User: How can a nanobody grip a surface where greasy helical side chains lie among charged ones, next to a strand with backbone groups to satisfy? The target is the plasmid stabilization system protein ParE from an unclassified Flavobacterium.

Target: MLKSVRWSSFASKDLSNLLDYLEAKWNKKVCLNFIEKLDHSIHQIQINPAQFPYFNASLQIRKCVITKHNSLFYRVTSTRIEILRLYDTRQNPNDFSF

Starting nanobody: QVQLVESGGGLVQAGGSLRLSCAASGSISSIFRMGWYRQAPGKQRDFLAVIFSNGNTYYADSVKGRFTISRDNAKNTAYLQMNSLKVEDTAVYYCAAADSESLTISYWGQGTQVTVSS

The two are predicted to dock like this:
Amino acid sequence: MLKSVRWSSFASKDLSNLLDYLEAKWNKKVCLNFIEKLDHSIHQIQINPAQFPYFNASLQIRKCVITKHNSLFYRVTSTRIEILRLYDTRQNPNDFSF
Amino acid sequence: QVQLVESGGGLVQAGGSLRLSCAASGSISSIFRMGWYRQAPGKQRDFLAVIFSNGNTYYADSVKGRFTISRDNAKNTAYLQMNSLKVEDTAVYYCAAADSESLTISYWGQGTQVTVSS
Repeated sequence: MLKSVRWSSFASKDLSNLLDYLEAKWNKKVCLNFIEKLDHSIHQIQINPAQFPYFNASLQIRKCVITKHNSLFYRVTSTRIEILRLYDTRQNPNDFSF
Repeated sequence: QVQLVESGGGLVQAGGSLRLSCAASGSISSIFRMGWYRQAPGKQRDFLAVIFSNGNTYYADSVKGRFTISRDNAKNTAYLQMNSLKVEDTAVYYCAAADSESLTISYWGQGTQVTVSS
């Protein structure tokens, strides 16, 4: 049985900001391509929440790469998958806030 | 729980139009996005269009210019206006939705058949 998914308010803002950026810099087709990859990545996490490696094991934060530039950062609880942040993976990891 | 109910499917001649509706009901807090997909026999389910709560829309290339997605936020209902229908548009059409917590597609309708005859 697949766990439900919950996005933090920070992650929701991350997504909105990314889509605004992609539309402004590129176009709606690039935004749609990202949305499709995001949905695919979420489904993969739901199928096997432990398949992606820890980004921070002590905080129980795992990283799923969506594109070469963007990754989902998530935690698995007994009842759900919590999407914590959506960050550009080329950024300095020490700048990430969860 | 959220339930999605599609309506408006049916038989139409090529070149004709149909308008599909997808009403969301149940334990609704807010719908973040609603979308339309279709599946023809023996094929994968294809994305068609999505509308976000802020009004932004995105379309698959195969339907851009012919299909228009819209929504009525007060009714939690999405619409798909389908114009210039082709035989290739024959499929079961599915509505899908993401609520404000999950942000990804979590709810699916049972589908409505659209058949386009030549």

Model: It has to cover the hydrophobic groups without burying polar ones unpaired. Every structure here is computed, and every statement about binding is inferred from those models, with nothing measured. Numbering runs sequentially along each chain, not by an antibody scheme. Substitutions are always in the binder, and each mutant is compared with the template, the best design so far.

User: What do F32L in CDR1 and L103F in CDR3 do?

Model: F32 rests against target L15, and L103 against target W7 and S12. The mutant scores below the template. It has no reliable pose, so contacts cannot explain the drop or assign it to either substitution.

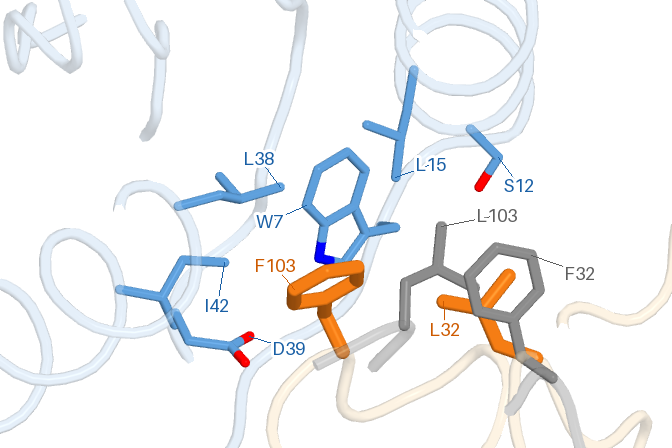
L103F and F32L near target W7, S12 and L15, with old side chains gray, new ones orange and target residues blue. These views use one predicted model apiece and draw its polar contacts as dashes; the text counts only contacts that most of the models share.

User: And N56K in CDR2?

Model: N56 only grazes target E23. This mutant scores above the template and replaces it. K56 forms salt bridges with target D20 and E23, while binder S102 gains contact with target V5. Lysine's reach and positive charge probably suit these two acids, a helical turn apart.

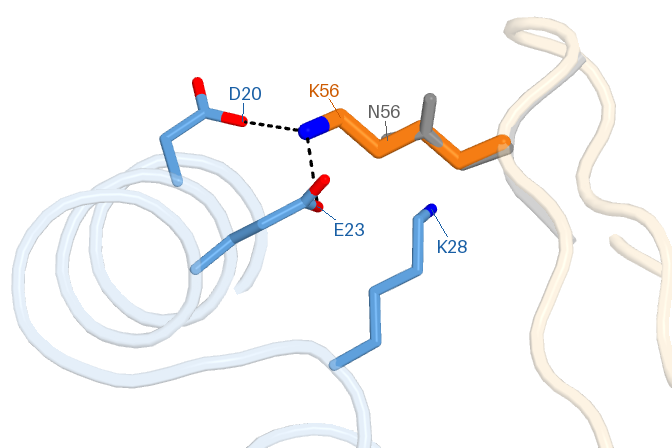
N56K beside target D20, E23 and K28.

User: What about R33K with S102W?

Model: R33, in CDR1, makes a salt bridge with target D39. S102, in CDR3, touches target V5 and has a backbone hydrogen bond with target W7. The pair scores far below the template, with no dependable placement. Lysine may be a poor stand-in for arginine's broad charged tip, or tryptophan may crowd the strand.

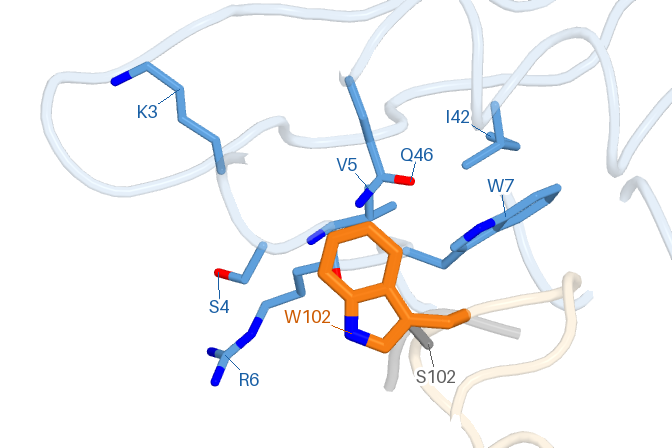
S102W, laid onto the earlier design's pose, near target V5, R6 and W7.

User: How do F52L, T57V and E101T fare?

Model: In CDR2, F52 leans on target I35 and T57 has a backbone hydrogen bond with target K28. In CDR3, E101 pairs backbone to backbone with target W7. The result is far below the template, and the pose is uncertain. Backbone bonds need no particular side chain, so altered loop shape is one possible cause.

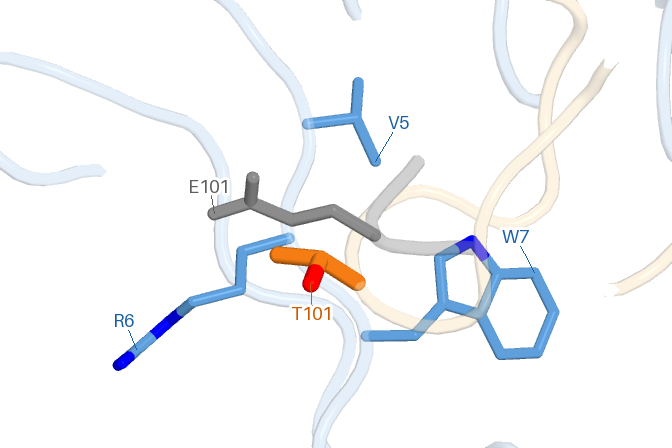
E101T alongside target V5, R6 and W7.

User: And Y58Q with L103I?

Model: Y58, in CDR2, hydrogen-bonds to target E23 and lies across target K28, C31, L32 and I35; L103 contacts target W7. This scores far below the template and cannot be placed reliably. Glutamine probably cannot replace the ring's broad hydrophobic face, though isoleucine's branching may also matter.

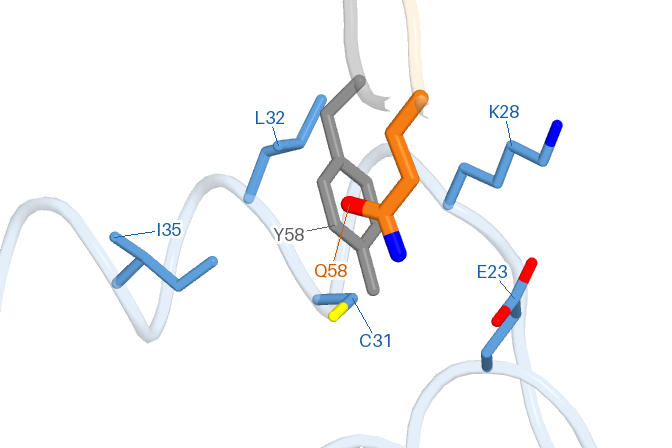
Y58Q among target E23, K28, C31, L32 and I35.

User: What happens with S53D in CDR2 and S106Q in CDR3?

Model: Neither serine touches the target consistently. The mutant scores far above the template, and both substitutions carry forward. Q106 hydrogen-bonds to target Q46, while D53 finds no lasting partner. Binder T104 gains contact with target L38 and D39, and binder I105 gains a backbone hydrogen bond with that aspartate. Glutamine's reach plausibly settles CDR3 against the helix, but D53 could contribute indirectly.

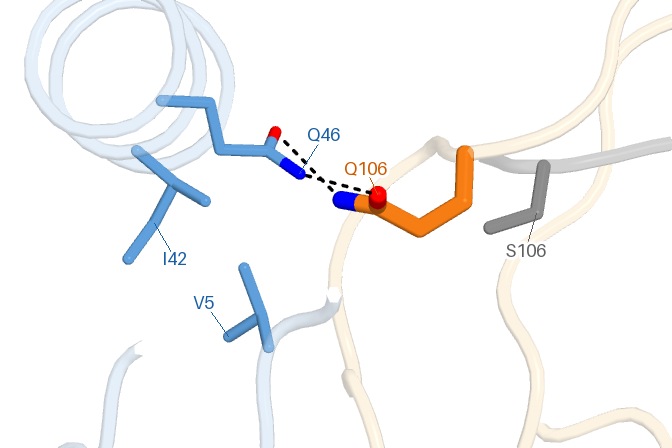
S106Q near target V5, I42 and Q46.

User: What about M34W in CDR1?

Model: M34 has no persistent target contact. The mutant scores level with the template, which stays. W34 also finds no partner, probably explaining the indifference.

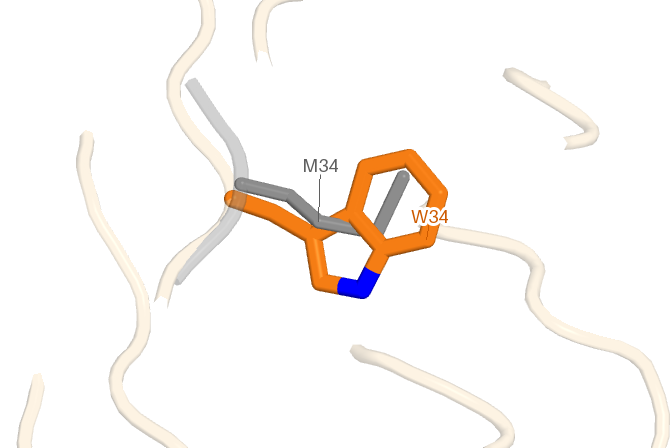
M34W, with no target residue close enough to draw.

User: And R33Q with S102G?

Model: R33 pairs with target D39, and S102 meets target V5 and W7. The mutant falls far below the template. Q33 loses the salt bridge; G102 keeps the backbone bond but leaves V5. Binder T104 and I105 also lose hold of D39, suggesting that the arginine, the serine or both help position CDR3.

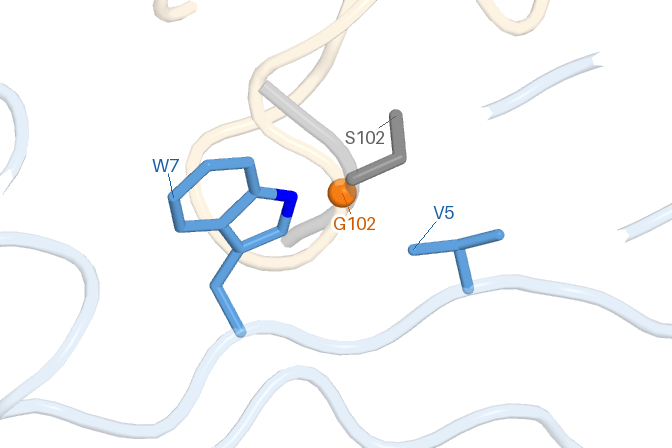
S102G beside target V5 and W7.

User: How about F52Y with T57S?

Model: F52 contacts target I35, and T57 has its backbone bond with target K28. Together the substitutions score far below the template. Y52 still meets I35, but S57 merely brushes K28. Threonine's branch may hold the backbone in bonding position, although the added tyrosine hydroxyl could also cost something.

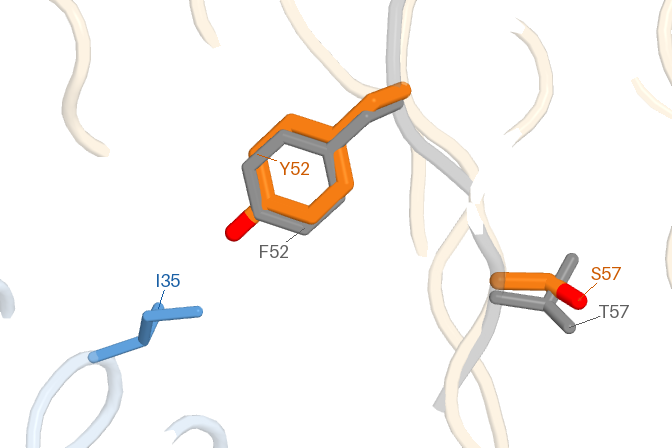
F52Y and T57S with target I35.

User: What do Y58W, L103E and T104S give?

Model: Y58 bonds to target E23 and covers the helix around target L32. L103 touches target W7, S12 and L15, and T104 touches target L38, D39 and I42. The score lands far below the template's. W58 adds target L19 but loses the E23 bond, E103 bonds to S12 but leaves L15, and S104 retains only I42. Binder F52 also loses target I35. The new contacts apparently cannot repay lost packing and a charge in greasy surroundings.

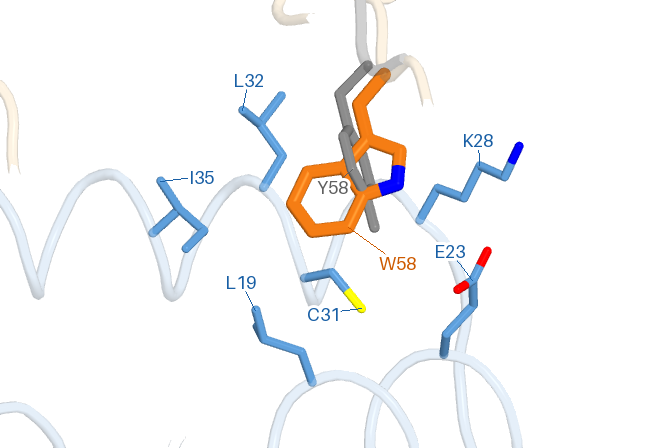
Y58W among target L19, E23, K28, C31, L32 and I35.

User: And S30G in CDR1?

Model: S30 has no regular partner on the target. The mutant scores about the same as the template and is not kept. Glycine has none either, so this side chain seems to matter little.

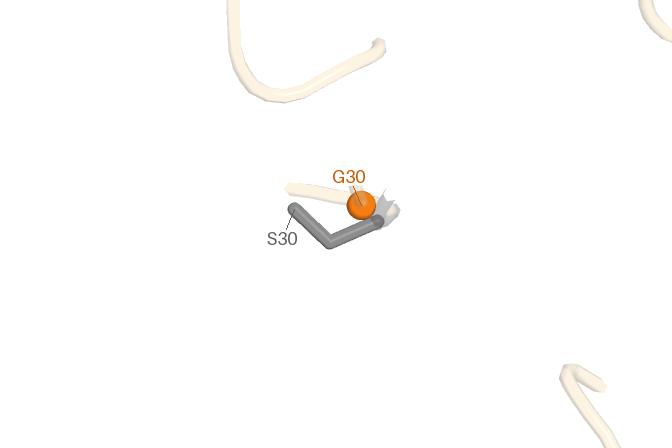
S30G, with no target residue within drawing range.

User: What about R33H, S102R and Q106R?

Model: R33 pairs with target D39, S102 meets target V5 and W7, and Q106 bonds to target Q46. This combination scores far below the template, without a trustworthy pose. Histidine is shorter and mostly neutral, and the new arginines may crowd or repel each other.

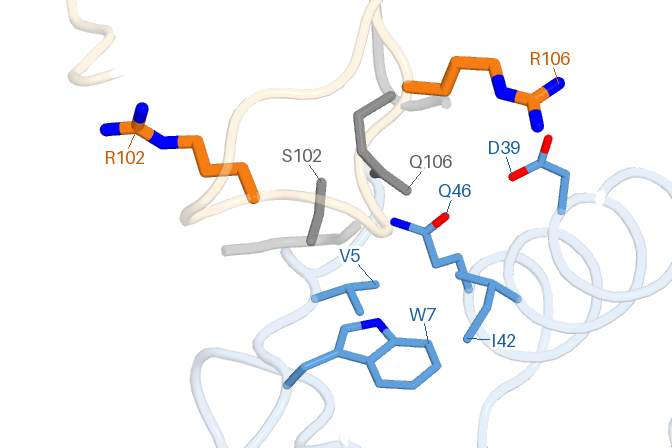
S102R and Q106R, laid onto the earlier design's pose, near target V5, W7, I42 and Q46.

User: How do F32Y, M34W and F52L fare?

Model: In this template F32 and M34 lack stable target contacts, while F52 touches target I35. The mutant scores above the template, so all three carry forward. Y32 skims target L15 and L19, L52 skims L19, and W34 has no steady partner. Binder R33 and framework F47 now reach I35, and F47 also meets target E36. A smaller residue at 52 may let neighbors close in, but no substitution can be credited alone.

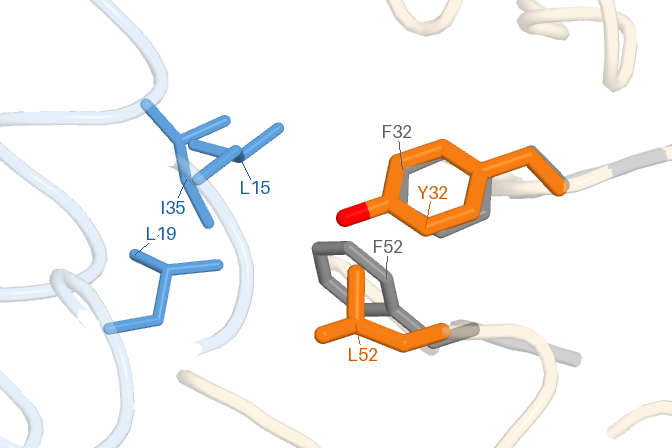
F52L and F32Y near target L15, L19 and I35.

User: And V50I, L52G and Y59W, all in CDR2?

Model: V50 sits against target L32, while L52 and Y59 lightly brush target L19 and L32, respectively. The score is essentially unchanged, and the template stays. I50 shifts to target I35, G52 loses contact and W59 still brushes L32. Binder K56 gains packing with target E23, but binder Y58 loses its bond there, and binder F47 leaves target I35 and E36. Gains and losses may cancel.

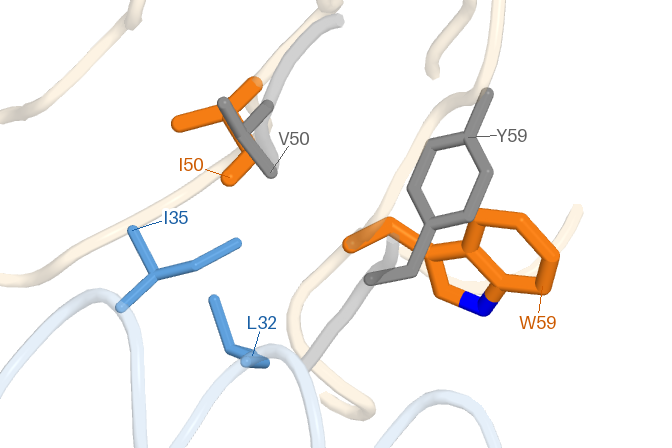
V50I and Y59W near target L32 and I35.

User: What happens with E101M and L103G?

Model: E101 pairs with the backbone of target W7, and L103 nestles among target W7, S12 and L15. The mutant scores far below the template. M101 keeps the pairing and adds target R6, but G103 hardly reaches W7 or L15. Binder R33 and F47 lose target I35, and F47 loses target E36. Removing leucine probably leaves a gap and loosens the loop, though methionine may share the blame.

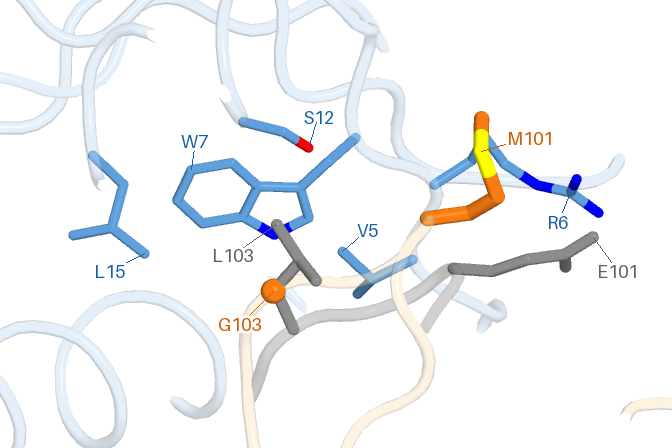
E101M and L103G near target R6, W7, S12 and L15.

User: And I105R in CDR3?

Model: I105 lies against target D39 and has a backbone hydrogen bond with it. This substitution alone scores far below the template, leaving the pose unresolved. A nearby acid does not guarantee a useful salt bridge: arginine might compete with binder R33 or remove hydrophobic support from the loop.

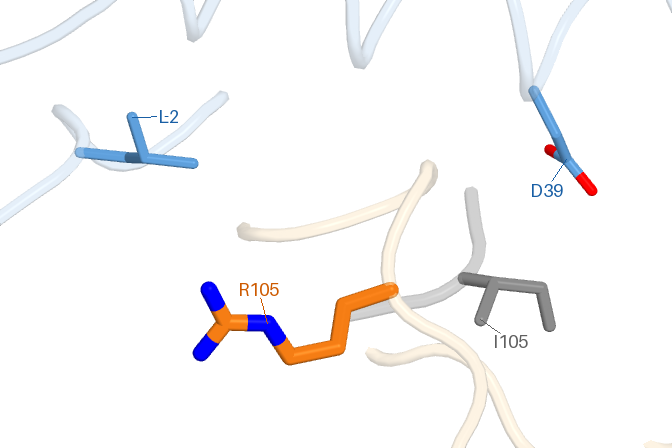
I105R near target L2 and D39.

User: What about Y58W, L103T and T104L?

Model: Y58 engages target E23 and the helix around target L32; L103 meets target W7, S12 and L15; T104 meets target L38, D39 and I42. The mutant comes in far below the template, with no convincing arrangement. Reshaping three well-packed side chains likely spoils the fit.

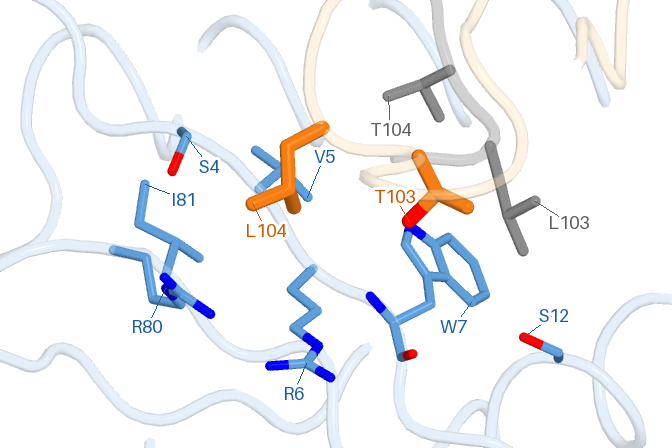
T104L and L103T, laid onto the earlier design's pose, near target V5, W7 and S12.

User: How about R33Y with L103T?

Model: R33 touches target I35 and pairs with target D39, while L103 contacts target W7, S12 and L15. These score far below the template. Y33 keeps I35 but offers D39 only a hydrogen bond. T103 retains just W7, which binder T104 now also touches. Lost charge pairing and thinner hydrophobic cover are both plausible causes.

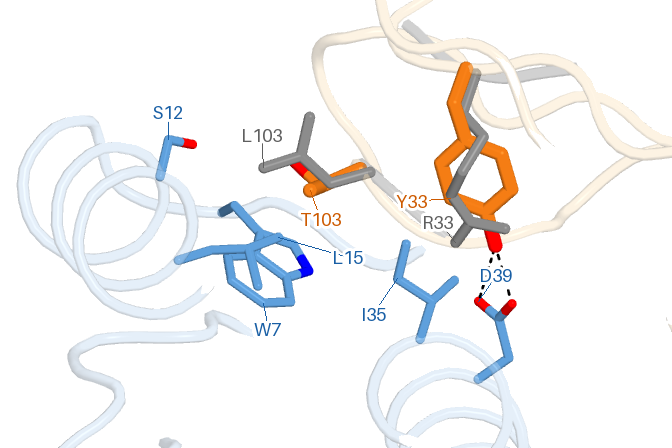
L103T and R33Y near target W7, S12, L15, I35 and D39.

User: And S102T?

Model: S102 touches target V5 and has a backbone bond with target W7. The mutant scores below the template. T102 keeps the bond but loses V5, suggesting that the extra methyl fits poorly beside the strand.

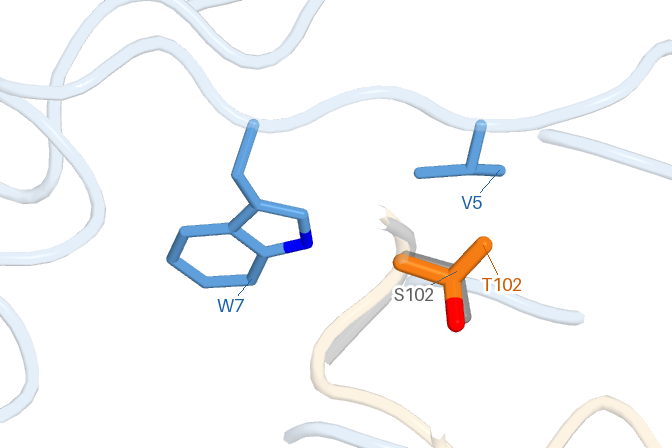
S102T beside target V5 and W7.

User: Which design is best overall?

Model: The one carrying F32Y, M34W, F52L, S53D, N56K and S106Q. It scores far above the start, and its interface is confidently predicted.

Final nanobody: QVQLVESGGGLVQAGGSLRLSCAASGSISSIYRWGWYRQAPGKQRDFLAVILDNGKTYYADSVKGRFTISRDNAKNTAYLQMNSLKVEDTAVYYCAAADSESLTIQYWGQGTQVTVSS

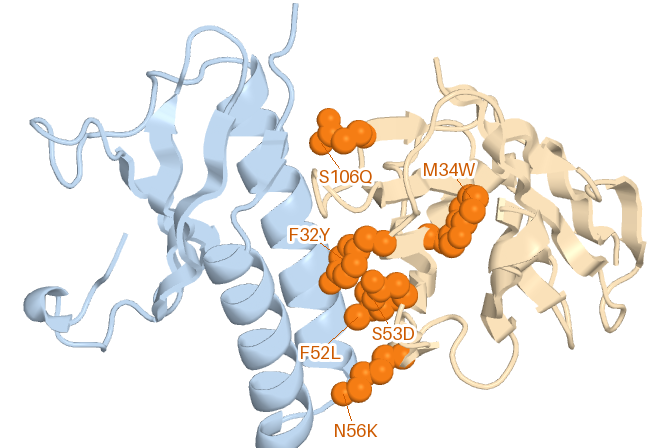
The final complex, with the target pale blue, the binder pale orange and side chains that differ from the start as orange spheres.

User: What does this target want from a binder?

Model: The predictions favor matched charges around a hydrophobic center. Binder K56 pairs with target D20 and E23, binder R33 with target D39, and binder D61 with target K29. Binder Y58, F47 and V50 cover the helix around target L32 and I35, with binder T57 making a backbone bond to target K28.

In CDR3, they favor backbone bonding from positions 101 and 102 to target W7, a small serine at 102, a hydrophobic leucine at 103, threonine and isoleucine at 104 and 105 against the helix, and glutamine at 106 reaching target Q46.

Binder positions 30 and 34 look tolerant, and 52 need not be aromatic. The models disfavor threonine at 102 and arginine at 105. Replacing binder R33, T57, Y58, L103 or T104 also looks costly to predicted binding, although that evidence comes only from combined substitutions.